Scientist: The site on transcription elongation factor GreA mixes greasy side chains, charged groups and exposed loop backbone. How does a small protein cover such a surface while compensating the polar groups it strips of water?

The target sequence is: MSRGFVKEDDQEEAPIIPPRAALPAGETNYVTPNGLKELKNEEEALIEERANLDKQNDTERRRAQAVIDGKLKLLRERISTARLLKPEDQPADEVRFGALVELLQNGNKQEFQIVGVDEANVKKQKIAFVAPIAKAVTGKKVGDKVDFKLGEEIRKLEILKITY

The starting 78-residue minibinder is: SPLSAVEQYYMFIRPDVDEELQRLIVEALSLVDNGKVEEGKAKMREIMEKYKDSPEKMAFLAMVVRQFSEYFGDVKFQ

Predicted starting complex, target first:
């Protein structure tokens, strides 16, 4: 069979793979049960997307496949390093990974769940365990007060409720 | 009262140790908080261009853009 032109996949510019939410060096990839489920659902969706590519141009198909394969590589690293922490295994009386925390900030109530980096979404009130506010409240108990630096300002927080 | 974009950034995003990058991001979000969304978007694009050769900084910026996607929805690392 003729191989008229040898087109090396990497002779062209390498595809740009969107980065995942950052996990700082040395941090364990903690995940909630929902976070792990979402990672596995994402993998299934990417596999299906790859299988259903419909490109008229072989070059465009290979580029699209390379992007999906790059996404899968990064995702599989997150799945393989995931360490599941279940809510029932956490101390009920203090803020830890997976906690739903209600706090008071300058007279306003704020509520969020502490989750893994891939599950974080502030619009859903899910905050990464590496976030400044999560670090500041981790280990605290109901009634504890925390001074939180917000730029040059010090903002006072109080833990109102902890739920697992 | 709801948290401003700048307040959300300080509370929910792990700060990069690069002080210039932090200042530039806060400037972009301050524009958004003052109702200047298109100027904030333009600023974010400039920041992404400035750091385009740093995968670590681009990963951080992608997280910021995702966090504030209601303002920066078309400013994405694709």
């Amino acid at each position: 069979m003729s191989r008229g032109f040898v087109k090396e996949d990497d002779q062209e510019e390498a595809p740009i793979i969107p980065p995942r939410a950052a996990l700082p060096a040395g941090e364990t990839n903690y995940v909630t049960p929902n976070g792990l489920k979402e990672l596995k659902n994402e993998e299934e969706a990417l596999i299906e997307e790859r299988a259903n590519l419909d490109k008229q141009n072989d070059t465009e198909r290979r580029r699209a496949q390379a992007v999906i394969d790059g996404k899968l590589k990064l995702l599989r690293e997150r799945i393989s390093t995931a360490r599941l922490l279940k809510p029932e295994d956490q101390p009920a009386d203090e803020v830890r990974f997976g906690a739903l925390v209600e706090l008071l900030q300058n007279g306003n109530k704020q509520e969020f769940q502490i989750v893994g980096v891939d599950e974080a979404n502030v619009k859903k009130q899910k905050i990464a365990f590496v976030a400044p506010i999560a670090k500041a409240v981790t280990g605290k108990k109901v009634g504890d007060k925390v001074d939180f630096k917000l730029g040059e300002e010090i903002r006072k927080l109080e833990i109102l409720k902890i739920t697992y | 009262s709801p948290l401003s974009a700048v307040e959300q950034y300080y509370m929910f995003i792990r700060p990069d140790v690069d002080e210039e990058l932090q200042r530039l991001i806060v400037e972009a979000l301050s524009l958004v908080d003052n109702g200047k969304v298109e100027e904030g978007k333009a600023k974010m694009r400039e920041i992404m261009e400035k750091y385009k050769d740093s995968p670590e900084k681009m990963a951080f910026l992608a997280m910021v853009v995702r966090q504030f996607s209601e303002y920066f929805g078309d400013v994405k690392f694709q």

Colleague: We can compare variants, each built on the best design so far, the template. All structures and outcomes here are computed predictions, with no binding measured.

Scientist: Binder I13, in helix 1, grazes target P132, and loop residue S69 hydrogen-bonds to target K123. What affinity change is expected for I13L+S69N?

Colleague: None to speak of, so the template stays. L13 still grazes P132. N69 loses the hydrogen bond, while binder R66 gains one to the target's P19 backbone, perhaps compensating.

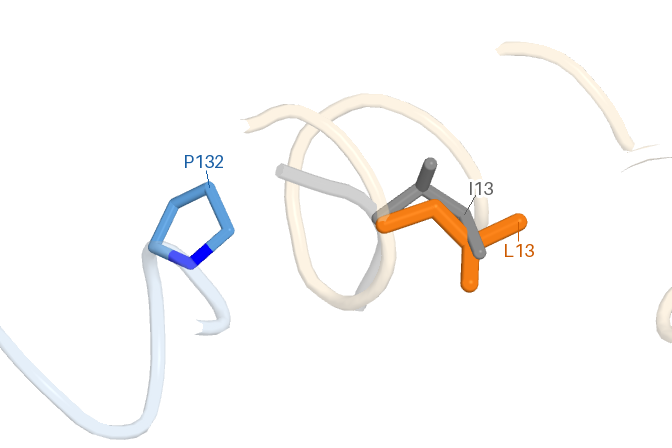
I13L is shown beside target P132, with the old side chain gray, the new one orange and target residues blue. In every panel, a dashed line is a polar contact in that particular model; some don't hold up in repeat predictions, and the text doesn't count them.

Scientist: In the binder's loops, R14 brushes target P132 and F68 has no lasting contact. With R14G+F68L, is predicted binding tightened or loosened?

Colleague: Tightened, by the look of it, and this becomes the template. G14 remains peripheral, while L68 settles against target V122 and binder M63 meets target A21. Leucine may fit where the larger ring cannot, though glycine's flexibility could also contribute.

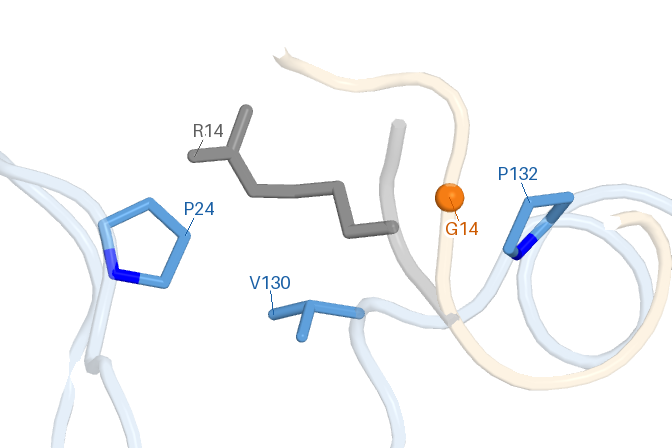
R14G is shown with target P24, V130 and P132.

Scientist: Binder E7, in helix 1, lies against target L150 and forms a salt bridge with target R155. R66, in helix 4, skims the target around R20 and A120. Does E7W+R66H make association less stable?

Colleague: Yes, far less stable in the prediction, so neither is kept. The binder cannot be placed reliably, leaving its contacts unknown. Losing the charge pair is a plausible cause.

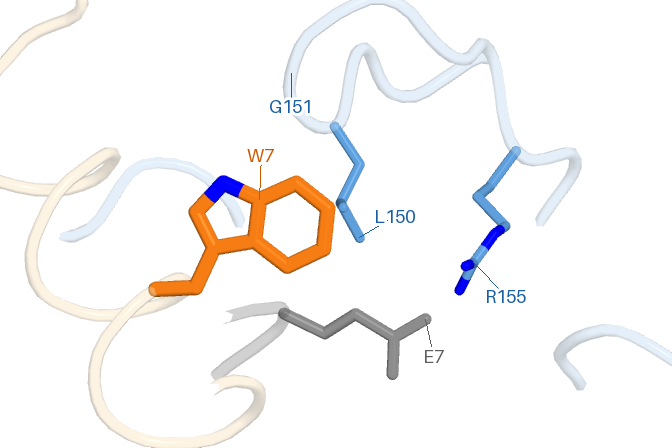
E7W is overlaid on the template's pose, near target L150, G151 and R155.

Scientist: In helix 1, F12 contacts target V122, I127 and I133, while I13 grazes target A131 and P132. Compared with the template, does F12Y+I13V improve binding?

Colleague: Yes, predicted binding improves, and both carry forward. Y12 keeps those partners, adds target F112 and hydrogen-bonds to target Q110, while V13 makes only glancing contacts. Tyrosine probably suits a greasy pocket with a polar rim, although the mutations aren't separated.

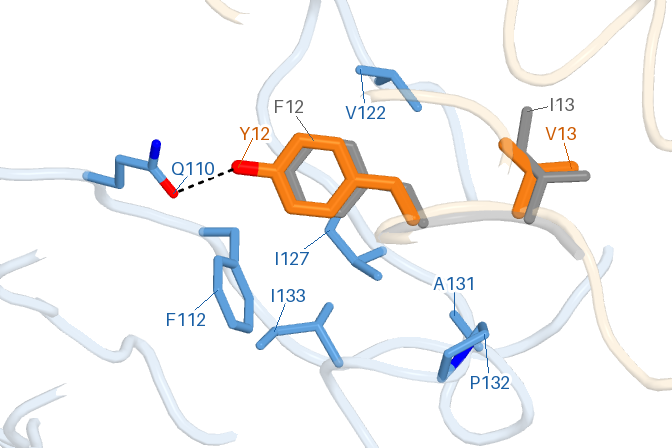
F12Y+I13V is shown with target Q110, F112, V122, I127, P132 and I133.

Scientist: Y10, in helix 1, rests on target L150, and M63, in helix 4, on target A21. Is binding lost with Y10L+M63Y?

Colleague: No, it's predicted to be preserved, and the template stands. Both replacements keep their partners, and Y63 adds target A120, but binder A59 loses its hold on target A22. Gains and losses may cancel.

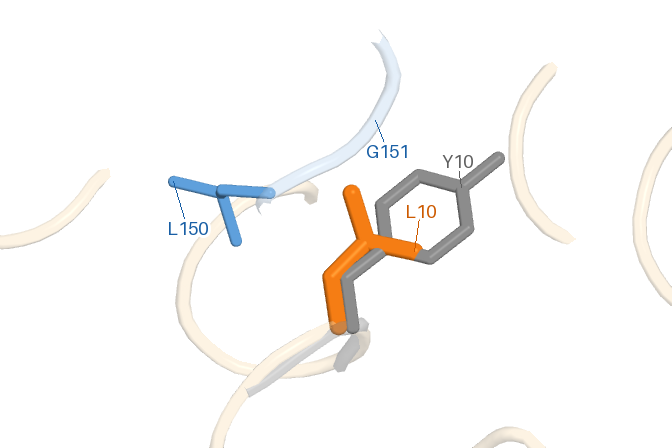
Y10L is shown beside target L150 and G151.

Scientist: Binder E7 pairs with target R155 and touches L150, while binder V13 skims target V122, A131 and P132. What affinity change is expected for E7Y+V13Y?

Colleague: A large decrease, so both are dropped. No dependable bound arrangement emerges. Removing the salt bridge is again a suspect, though a bulky ring at binder position 13 could also interfere.

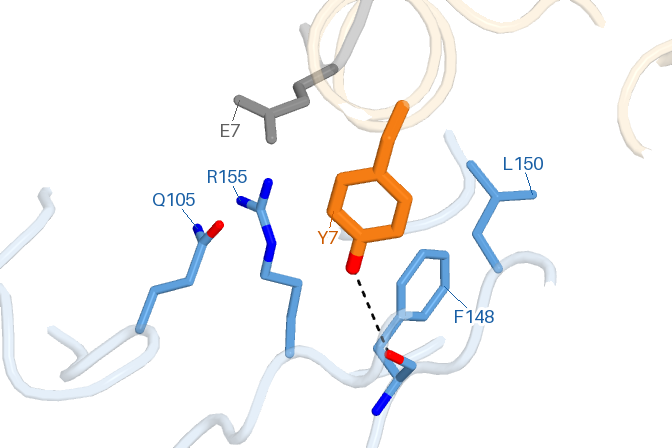
E7Y is shown with target Q105, F148, L150 and R155.

Scientist: Q67, in helix 4, touches target A120 and shares a backbone hydrogen bond with target V122. The binder's terminal Q78 brushes target I16. Does Q67M+Q78N tighten or loosen modelled binding?

Colleague: It appears to loosen it, so the template stays. M67 contacts target A120, V122 and I127, and N78 remains marginal. However, binder L68 leaves V122, and binder Y12 and S69 lose hydrogen bonds to target Q110 and N121, respectively. Methionine may gain packing at its neighbors' expense.

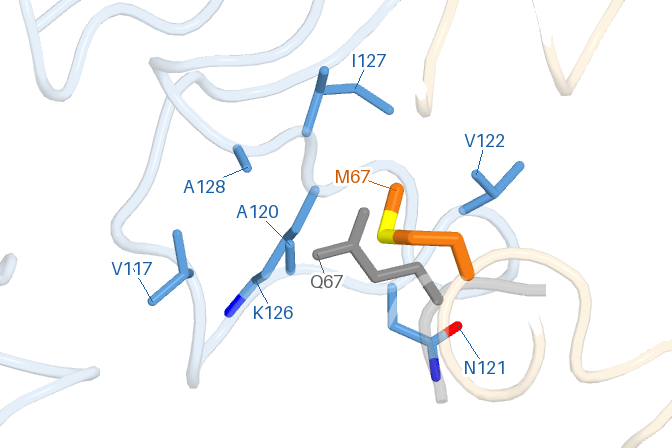
Q67M is shown with target V117, A120, N121, V122 and I127.

Scientist: Binder Y12 occupies its hydrophobic pocket and bonds to target Q110, while M48, in helix 3, has no persistent target contact. Does Y12F+M48I make association less stable?

Colleague: Yes, computed stability falls, and neither is kept. F12 lacks the hydrogen bond and retains only target V122, while I48 stays out of contact. This supports the hydroxyl as an anchor for the ring, though an effect of I48 on the fold remains possible.

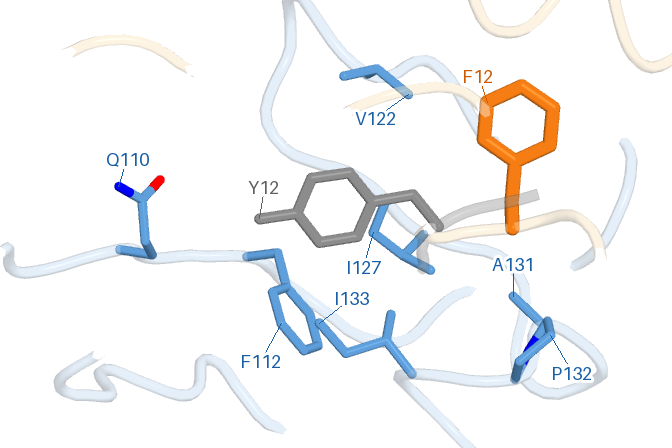
Y12F is shown with target Q110, F112, V122, I127 and I133.

Scientist: Binder M63 rests on target A21, and R66 now hydrogen-bonds to the target's D118 backbone. Does M63Y+R66E improve on the template?

Colleague: No, predicted binding is on a par, and the template is unchanged. Y63 keeps A21, E66 makes no lasting contact, and binder Q67 gains a bond to the target's A120 backbone. The arginine's bond seems dispensable here.

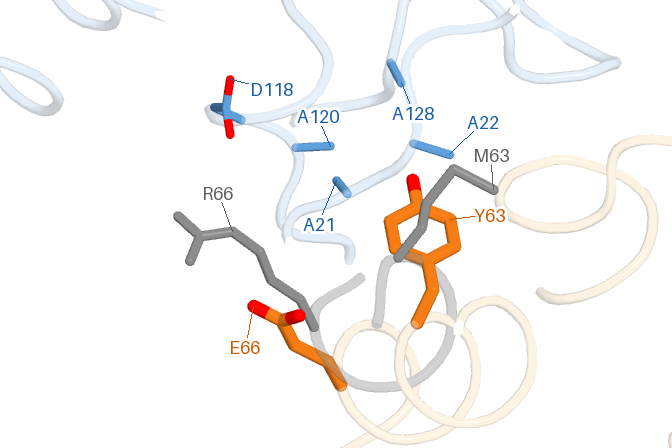
M63Y+R66E is shown with target A21, A22, D118 and A120.

Scientist: The binder's S1 grazes target N108. A59, in helix 4, nestles against target A22, with their backbones hydrogen-bonded. Is binding lost with S1L+A59D?

Colleague: Yes, predicted binding declines, so both are dropped. L1 only brushes target N108 and Q110. D59 still touches A22 but loses the backbone bond, perhaps because a carboxylate is costly to hold so near this nonpolar stretch.

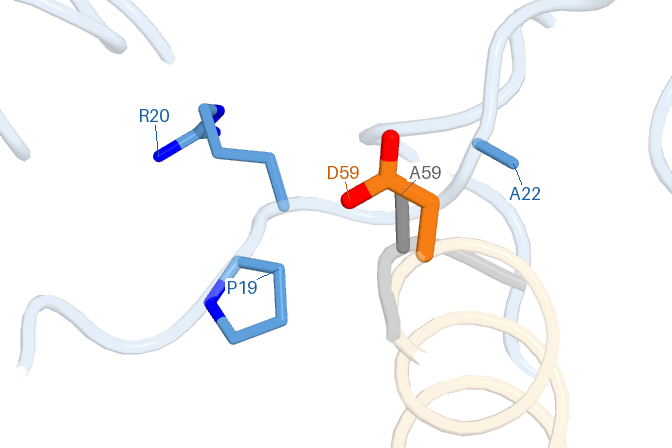
A59D is shown with target P19, R20 and A22.

Scientist: M11, in helix 1, lies against target I133, F148 and L150, with a backbone bond to I133. Binder A59 holds target A22. What affinity change is expected for M11Q+A59Y?

Colleague: A large decrease, and neither carries forward. Q11 gains hydrogen bonds to target Q105 and Q110 but loses L150. Y59 gives up A22 for target P19, and binder M63 and L68 lose their packing. The new polar bonds apparently cannot repay the lost hydrophobic contact and backbone pairing.

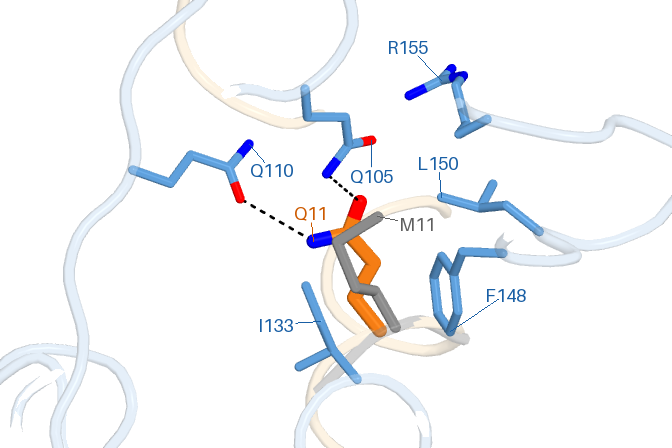
M11Q is shown with target Q105, Q110, I133, F148 and L150.

Scientist: Beside binder A59, which bonds to target A22, F60 only just reaches that same residue. With A59G+F60A, is predicted binding tightened or loosened?

Colleague: Tightened, it seems, making this the template. G59 keeps the backbone bond, and A60 remains marginal. Binder M58, A62 and M63 gain contacts with target P19, R20 and A22, respectively. Trimming one or both side chains probably lets helix 4 lie closer to this loop.

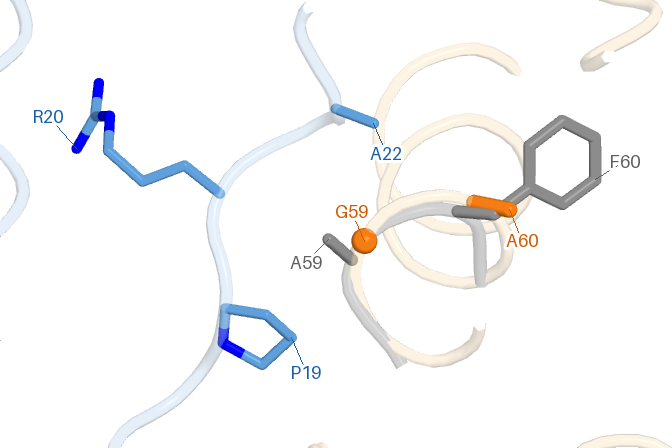
A59G+F60A is shown with target P19, R20 and A22.

Scientist: Binder E7 and Y10 both lean on target L150, and E7 pairs with target R155. Does E7L+Y10R make association less stable?

Colleague: Yes, it's predicted to be much less stable, so the template stays. The binder's placement is too uncertain to read contacts. Leucine cannot form the salt bridge, and the added arginine might repel R155.

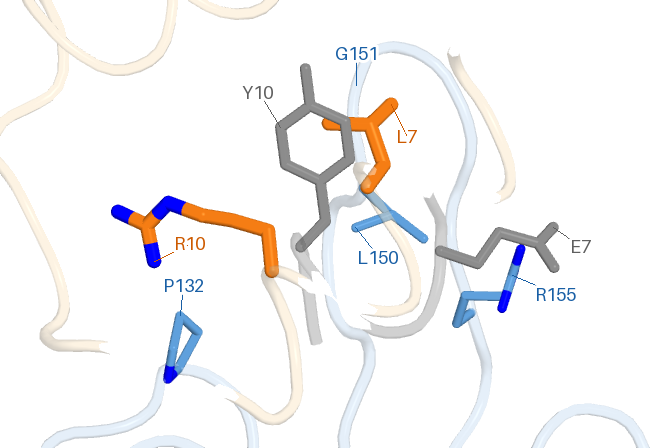
E7L+Y10R is shown with target P132, L150, G151 and R155.

Scientist: Binder M63 now covers target A21 and A22, and S69 hydrogen-bonds to target N121. Does M63Y+S69P bind better than the template?

Colleague: No, predicted binding declines sharply, and both are dropped. Y63 keeps only A21, P69 loses contact, and binder Q67 loses a bond to the target's V117 backbone. Proline may distort the binder's loop. It is the likelier cause because earlier variants tolerate M63Y, though on a different template.

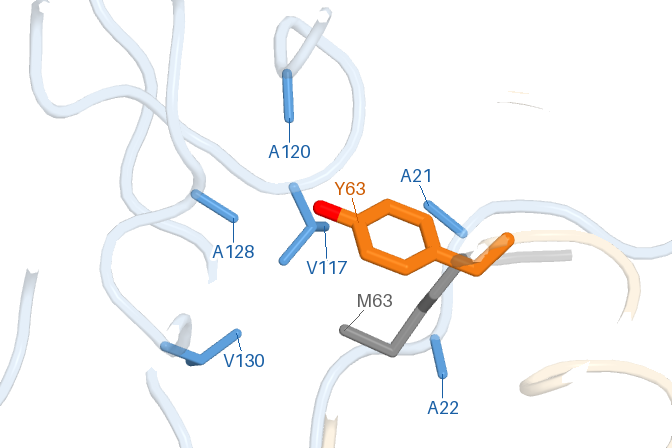
M63Y is shown with target A21, A22, V117 and A120.

Scientist: Binder M11 spans target I133, F148 and L150. Binder Q67 touches target A120 and bonds to the backbone at target V117 and V122. Is binding lost with M11T+Q67L?

Colleague: Yes, modelled binding falls steeply, and neither is kept. T11 retains I133 and F148 but misses L150. L67 touches V122 without either hydrogen bond, and binder Y12 loses its bond to target Q110. Shorter reach and lost polar anchoring may both matter.

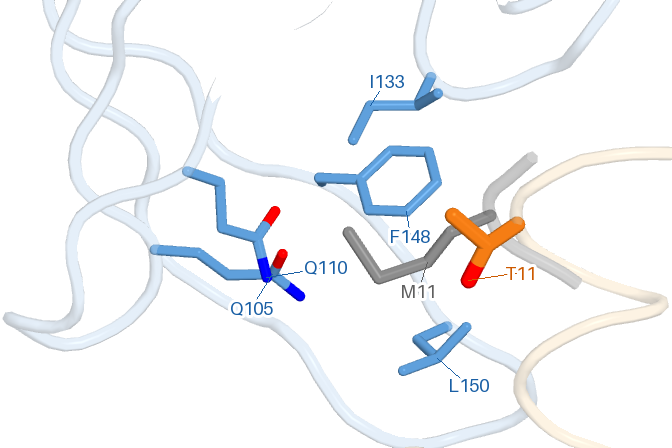
M11T is shown with target Q105, Q110, I133, F148 and L150.

Scientist: Which design comes out best overall?

Colleague: The one carrying F12Y+I13V+R14G+A59G+F60A+F68L. It is predicted to bind far better than the start, with a confidently modelled interface.

Its sequence is: SPLSAVEQYYMYVGPDVDEELQRLIVEALSLVDNGKVEEGKAKMREIMEKYKDSPEKMGALAMVVRQLSEYFGDVKFQ

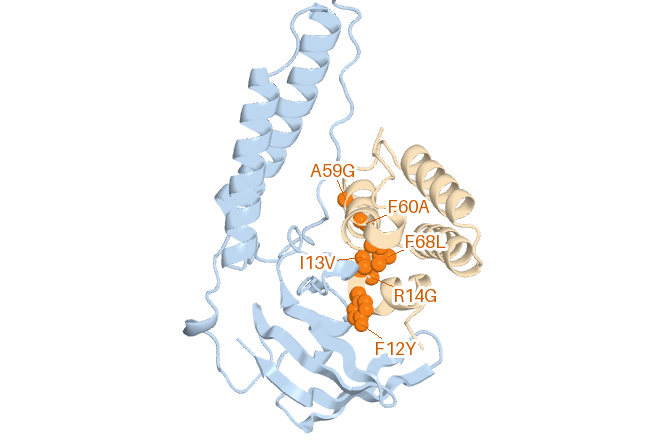
The final complex shows the target in pale blue, the binder in pale orange and side chains changed from the start as orange spheres.

Scientist: So what does this target want from a binder?

Colleague: The mutations come in pairs, so individual roles are inferred. On helix 1, the predictions favor glutamate at 7 facing target R155, a long hydrophobic side chain at 11 spanning target I133, F148 and L150, and tyrosine at 12 for both packing and a bond to target Q110.

Along helix 4 and the following loop, they favor small residues at 59 and 60 beside target A22, glutamine at 67 to bond with target backbone, and leucine at 68 against target V122. Binder positions 10, 63 and 66 look more tolerant, depending on the accompanying changes.

They argue against removing the charge at 7, shortening 11 or making it polar, putting bulk or charge at 59, making 67 hydrophobic, and placing proline at 69. An extra contact seems worth little if it unseats the anchors around it.